Substitutions in an antibody Fv against a MafI family immunity protein

The target is a MafI family immunity protein from Streptomyces: MTHDRAALAASWKRTRTHLDSARAYFAPLPGIDLSTTTEFLDHNELGLAFDCMVHLADDLGLPLDFWRHMDRAAREMRLYSDEPHMPHREAAASCRRHLAAASERD

The starting Fv, numbered sequentially along each chain: VH: QVQLVQSGAEVKKPGASVKVSCKASGYTFSYYKIHWVRQAPGQGLEWMGYIWPVLSSAKYNEKFKGKATMTSDTSASTAYMELSSLRSDDTAVYYCARGGYGSNTAIYWGQGTTVTVSS VL: DIVMTQSPSTLSASVGDRVTITCKASQSIDDFLAWYQQKPGKAPKLLISDATSLESGVPSRFSGSGSGTEFTLTISSLQPDDFATYFCQQYWINPYTFGQGTKLEIK

Co-folded model of the target and the binder:
Amino acid sequence: MTHDRAALAASWKRTRTHLDSARAYFAPLPGIDLSTTTEFLDHNELGLAFDCMVHLADDLGLPLDFWRHMDRAAREMRLYSDEPHMPHREAAASCRRHLAAASERD
Amino acid sequence: QVQLVQSGAEVKKPGASVKVSCKASGYTFSYYKIHWVRQAPGQGLEWMGYIWPVLSSAKYNEKFKGKATMTSDTSASTAYMELSSLRSDDTAVYYCARGGYGSNTAIYWGQGTTVTVSS
Amino acid sequence: DIVMTQSPSTLSASVGDRVTITCKASQSIDDFLAWYQQKPGKAPKLLISDATSLESGVPSRFSGSGSGTEFTLTISSLQPDDFATYFCQQYWINPYTFGQGTKLEIK
């Protein structure tokens, strides 16, 4: 069990690193309140933080690298399951859609 | 049990505004999106947008930007939708609805609020 | 906007019949499709989410199928309680549009 917990902690850290990198893309934007998202990140509620960031970004036209970080976080958390009723499924689908759109612009 | 209770029917004149409330109980209010859906008399359903209380942030159907303003008050477990510059074609039943966690489907529905706009 | 087109607009059927209602999306929505039932004077009721997943408490005679652009709702043996108007909704991309509805009537 000790190795399983170390592996989980390493996975959370990699996910957190991607979400932190994505979060930085909001900093130059006026009127975006990141306090709740930051609280979720600080408490390792990474799925909630992911959901919040997808919601906030949905209509902001953020660049490809933002969505690449979000995509990597989603892959690390295994959110791209085909199983119905999976947690965060709709936010993950939105992330993939935005990633594809941003790739076409760049 | 999850319950959404909406404010009562409103009769308004063109040019006025109205604020519809949706009081939630039986769950952690801030974690779930509240969607607003309208239905004009004899017509189908039209999605207007949602408010996500934990972020105090709304997303709108573009058709209703400038017409609708969606807000929430977490201390009162209540979502609000304000409609401005009312016209007769804003006459409809307005529903609030809650989905599953992180979901845009609508599992729980309010009873609806009839807004009638007439001269 | 994604246009959701239902057919038929009105369907007359008898108790015990198998009925099928079709919903077509103007572009792919994967399986992000819900079915709702609405009776006069009442709020809609969610029947099926994610195209095929039956919601808790919904009778097993209801089923959904499809993906991409074409979806069906099937009632295997129609009961008196099933006479209502049925709507599909996509939640793939904002705005989360509904179909125009299918009214299911006796006879």

All structures and binding outcomes here are predicted by computation rather than measured.

1. VH T105V replaces a CDR-H3 threonine that only grazes target Glu90. The predicted interface is plausibly as stable as before, and the starting Fv remains the working design. Valine grazes the same residue, suggesting that the threonine hydroxyl contributes little.

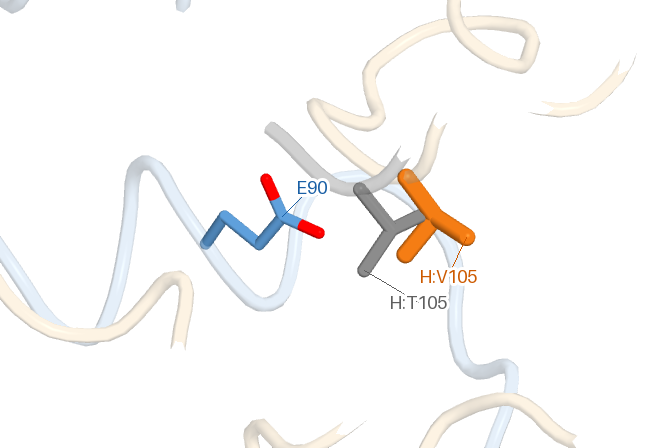
VH T105V beside target Glu90, with the old side chain gray, the new one orange and the target blue. The close-ups each come from a single predicted structure, whose polar contacts are dashed; some don't hold up in repeat predictions, and the text doesn't count them.

2. VH K59N is combined with VL F32D+D50N+S53W. On the target, the lysine contacts His55 and pairs with Asp59, the phenylalanine lies against Arg89, Glu90 and Ala93, the aspartate pairs with Arg89, and the serine touches His85. The variant is predicted to bind far worse. It cannot be placed reliably, perhaps because salt bridges and aromatic packing are removed together.

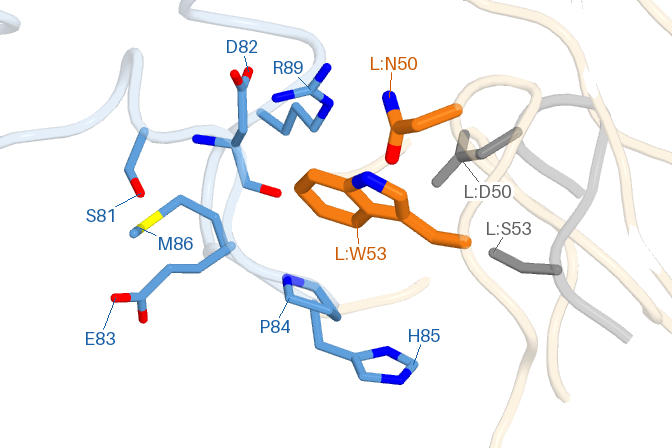
VL D50N+S53W near target Ser81 through Met86 and Arg89.

3. VH L55I+A58D+N104S is combined with VL Y91R. The leucine rests against target Thr36, Cys52 and His55, the alanine grazes His55, and the asparagine and tyrosine contact target Glu90. These substitutions reduce predicted affinity. No dependable binding geometry emerges to show which is responsible.

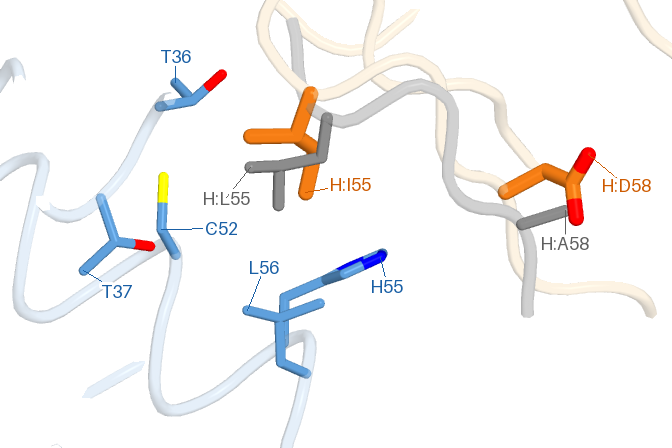
VH L55I+A58D with target Thr36, Thr37, Cys52, His55 and Leu56.

4. VL I93F replaces a CDR-L3 isoleucine lying against target Arg97. This pushes predicted binding downward. The new contacts are uncertain, but a rigid ring may be too bulky where a smaller aliphatic side chain fits.

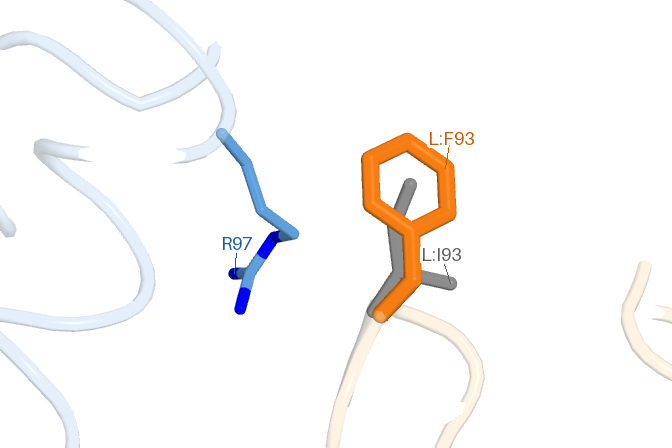
VL I93F beside target Arg97.

5. VH S57I+Y101D+N104T+T105D alters a serine hydrogen-bonded to target His55, a tyrosine against target Leu48, and an asparagine and threonine that respectively hydrogen-bond to and graze target Glu90. The modelled interface is plausibly far less stable, and its geometry is unresolved. Lost packing and new negative charges near target Glu90 could both contribute.

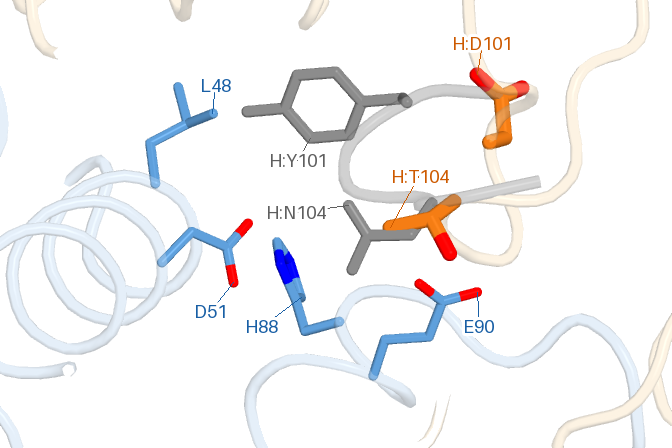
VH Y101D+N104T, superimposed on the working design's pose, with target Leu48, Asp51, His88 and Glu90.

6. VH W52F shrinks a CDR-H2 aromatic residue that rests on target Asp51 and His55. The Fv is predicted to bind far better and becomes the working design. Phenylalanine keeps those contacts and adds target Cys52. VH Tyr31 now meets target Phe40 and Leu48, and VH Lys33 pairs with target Glu90, although some hydrogen bonds to target Thr36 and Glu90 disappear. The smaller ring probably lets the neighboring loops settle against the target's helices.

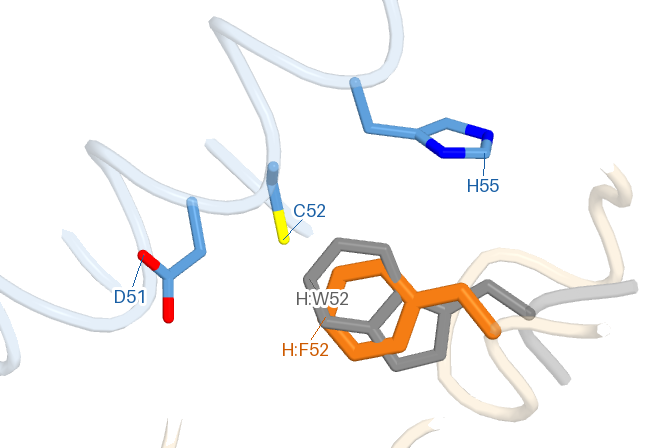
VH W52F with target Asp51, Cys52 and His55.

7. VH L55I, now alone, moves the branch point of the side chain touching target Thr36, Cys52 and His55. The substitution greatly reduces predicted affinity. Isoleucine retains these partners and adds target Leu56, while contacts around target Glu90 rearrange and its salt bridge to VH Lys33 breaks. The local contacts do not explain so large a loss, though branching next to the backbone may suit this loop poorly.

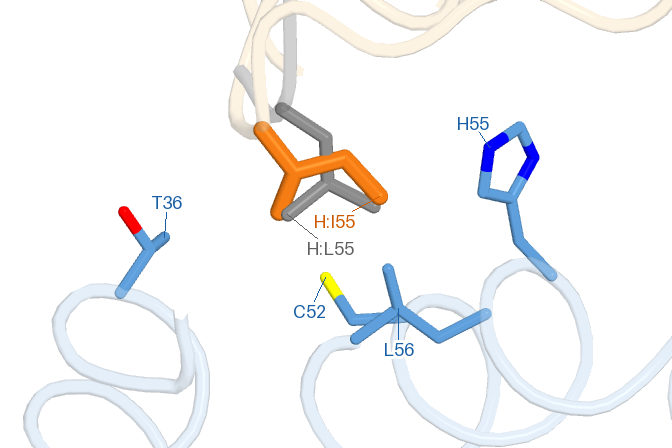
VH L55I with target Thr36, Cys52, His55 and Leu56.

8. VH Y50H replaces a tyrosine that lies against target His55 and hydrogen-bonds to it. Predicted binding hardly moves, and the working design keeps tyrosine. Histidine scarcely reaches that partner, but new contacts from VH Leu55, Ser57 and Lys59 to the same stretch of target may compensate.

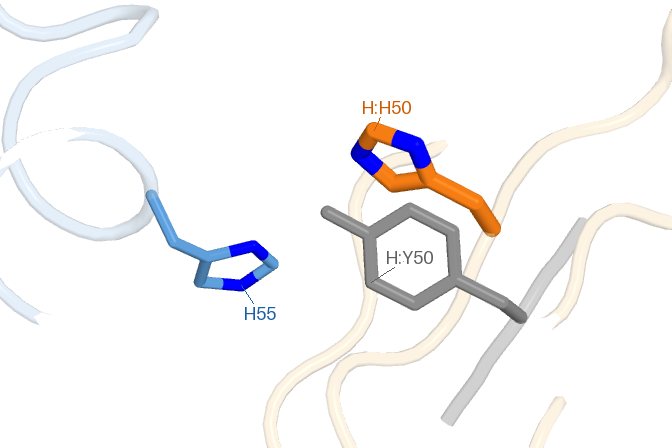
VH Y50H beside target His55.

9. VH Y32P+V54P+L55I is combined with VL I93V. The tyrosine has no stable target contact; the valine touches target Thr36 and Phe40, the leucine target Thr36, Cys52 and His55, and the VL isoleucine target Arg97. The computed interface is plausibly much less stable. The Fv shifts, VH Pro54 and Tyr31 both lack contact with target Phe40, and VL Val93 only brushes target Arg97. The prolines may distort their loops, although VH L55I is already costly alone.

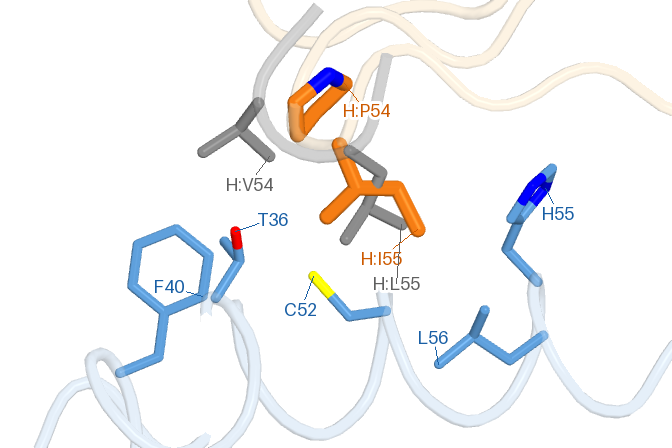
VH V54P+L55I with target Thr36, Phe40, Cys52, His55 and Leu56.

10. VH K59T is combined with VL D30A+D31Y+W92E. The lysine and aspartates form salt bridges with target Asp59, Arg96 and Arg89, respectively, and the tryptophan covers target Ala93 and Arg97. The variant is expected to bind far worse and has no well-defined placement. Removing complementary charges along with a broad aromatic surface is a likely cause.

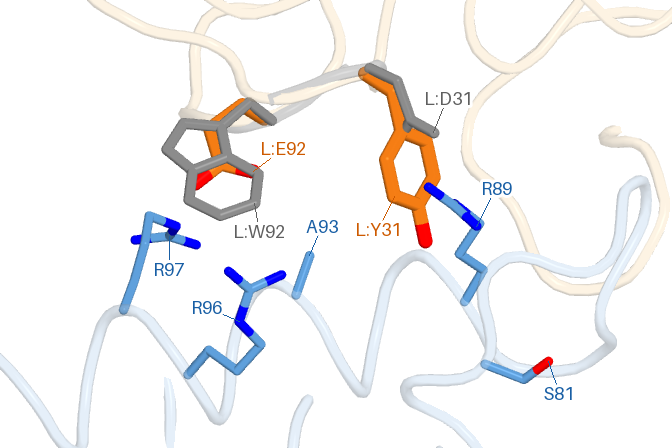
VL D31Y+W92E, superimposed on the working design's pose, with target Ser81, Arg89, Ala93, Arg96 and Arg97.

11. VH L55Q+Y101H is combined with VL D31Q+Y91H. The leucine sits by target Cys52 and His55, VH Tyr101 spans target Leu48, Pro87 and His88, the aspartate pairs with target Arg89, and VL Tyr91 skims target Glu90. The substitutions sharply reduce predicted affinity. The bound arrangement is uncertain, but more polar VH side chains and a lost VL charge probably match these surfaces poorly.

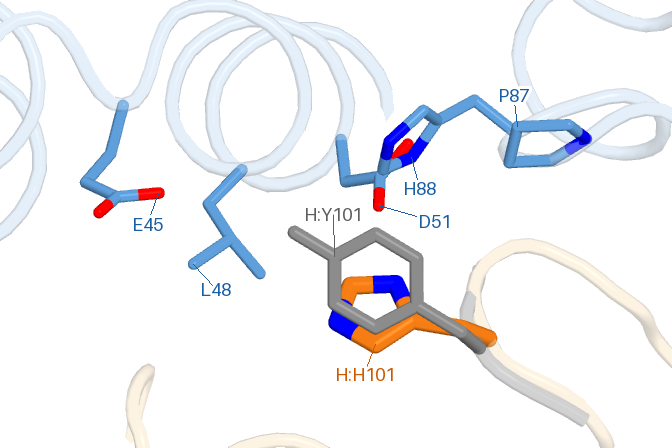
VH Y101H, superimposed on the working design's pose, with target Glu45, Leu48, Asp51, Pro87 and His88.

12. VH G100R adds a long side chain at a CDR-H3 position with no persistent target contact. This pushes predicted binding upward, and the substitution joins the working design. Arginine lies against target His85, VH Gly102 forms a backbone hydrogen bond with target His88, and VH Ser103 regains its bond to target Glu90. Salt bridges to target Glu90 and Arg96 are lost elsewhere, so the benefit seems to come from packing and loop position rather than charge pairing.

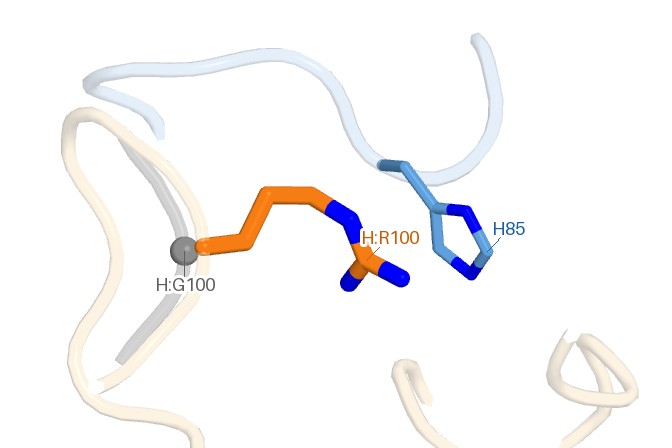
VH G100R beside target His85.

13. VH G99A+T105V+I107V is combined with VL N94R, all at positions lacking lasting target contact. The predicted interface is plausibly more stable, and all four enter the working design. VL Arg94 forms salt bridges with target Asp58 and Asp59, while VH Val105 grazes target Glu90 and VH Asn104 gains a hydrogen bond to it. The new charge pairing is an attractive explanation, but this variant does not isolate it.

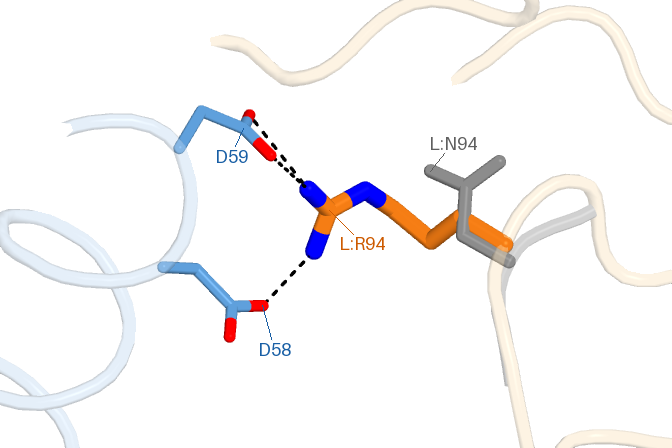
VL N94R with target Asp58 and Asp59.

14. VH Y31V+F52K is combined with VL S53T+Y91D. VH Tyr31 touches target Phe40 and Leu48, VH Phe52 target Asp51, Cys52 and His55, VL Ser53 target His85, and VL Tyr91 target Glu90. The Fv is predicted to bind far worse, with no trustworthy bound structure. Losing three aromatic rings and placing an acid beside target Glu90 could account for this.

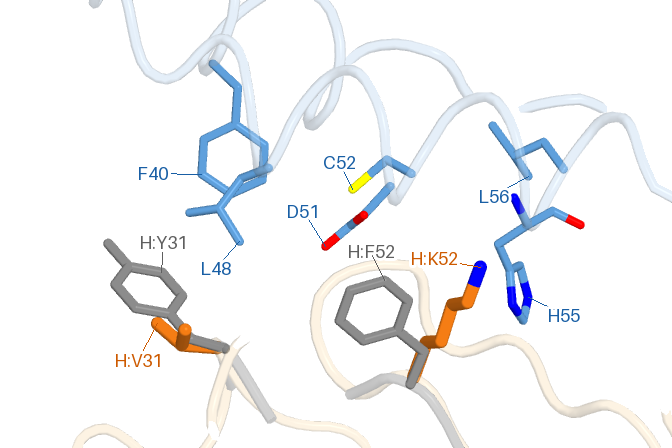
VH Y31V+F52K, superimposed on the working design's pose, with target Phe40, Leu48, Asp51, Cys52, His55 and Leu56.

15. VH S103R is combined with VL S49Q+Y91D+R94A. The serines hydrogen-bond to target Glu90 and His85, respectively, the tyrosine rests on target Glu90, and VL Arg94 pairs with target Asp58 and Asp59. The substitutions greatly reduce computed affinity. VH Arg103 pairs with target Glu90 but approaches the positive target Arg89, and VL Gln49 still holds target His85. VL Asp91 puts negative charge against target Glu90, and VL Ala94 loses the salt bridges. Repulsion and lost pairing probably outweigh the added contacts.

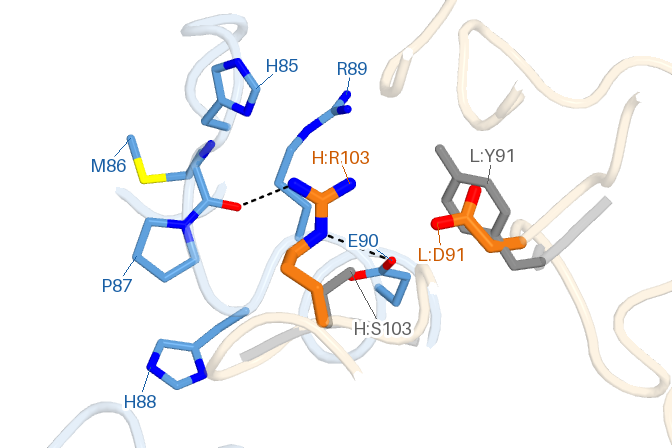
VH S103R and VL Y91D with target His85 through Glu90.

16. VH A58S adds a hydroxyl to a CDR-H2 residue that skims target His55. Predicted binding stays about level, and the working design keeps alanine. Serine's contact is equally marginal, probably because the position lies at the interface's edge.

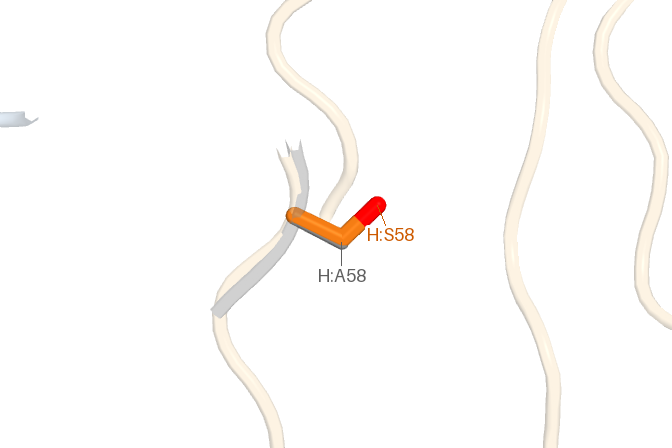
VH A58S, with no target residue near enough to be drawn.

The best design is variant 13, which carries VH W52F+G99A+G100R+T105V+I107V and VL N94R and is predicted to bind far better than the starting Fv: VH: QVQLVQSGAEVKKPGASVKVSCKASGYTFSYYKIHWVRQAPGQGLEWMGYIFPVLSSAKYNEKFKGKATMTSDTSASTAYMELSSLRSDDTAVYYCARARYGSNVAVYWGQGTTVTVSS VL: DIVMTQSPSTLSASVGDRVTITCKASQSIDDFLAWYQQKPGKAPKLLISDATSLESGVPSRFSGSGSGTEFTLTISSLQPDDFATYFCQQYWIRPYTFGQGTKLEIK

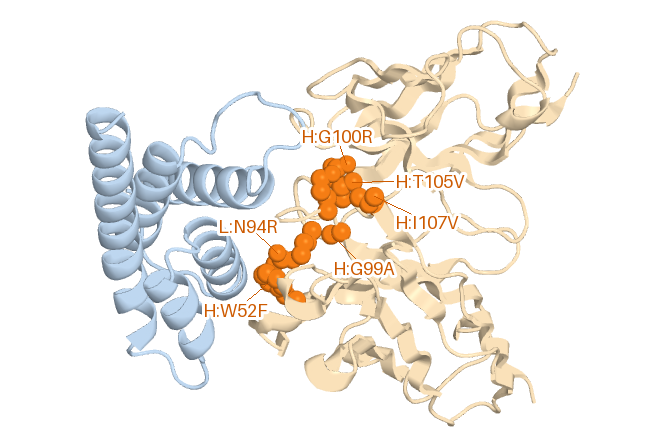
The final complex, with the target pale blue, the Fv pale orange and side chains that differ from the start as orange spheres.

Against the target's helical surface from Thr36 to Leu56, the predictions favor closely fitted hydrophobic side chains: phenylalanine over tryptophan at VH 52 and leucine over isoleucine at VH 55, supported by VH Tyr31 and Val54. Along the target loop from His85 to His88, they favor arginine over glycine at VH 100, beside the aromatic VH Tyr101. VL Phe32, Trp92 and Ile93 cover the target helix from Arg89 to Arg97.

The favored designs also match charges. VH Lys59 and VL Arg94 face the target's acidic Asp58 and Asp59 patch, VL Asp31 and Asp50 face target Arg89, and the small polar VH Ser103 and Asn104 hydrogen-bond to target Glu90. VH 50, 58 and 105 tolerate the modest substitutions tried alone. The predictions argue directly against VH L55I and VL I93F. On the weaker evidence of combined substitutions, they also disfavor acids near target Glu90, prolines at VH 32 and 54, and charged replacements for the contacting aromatic rings.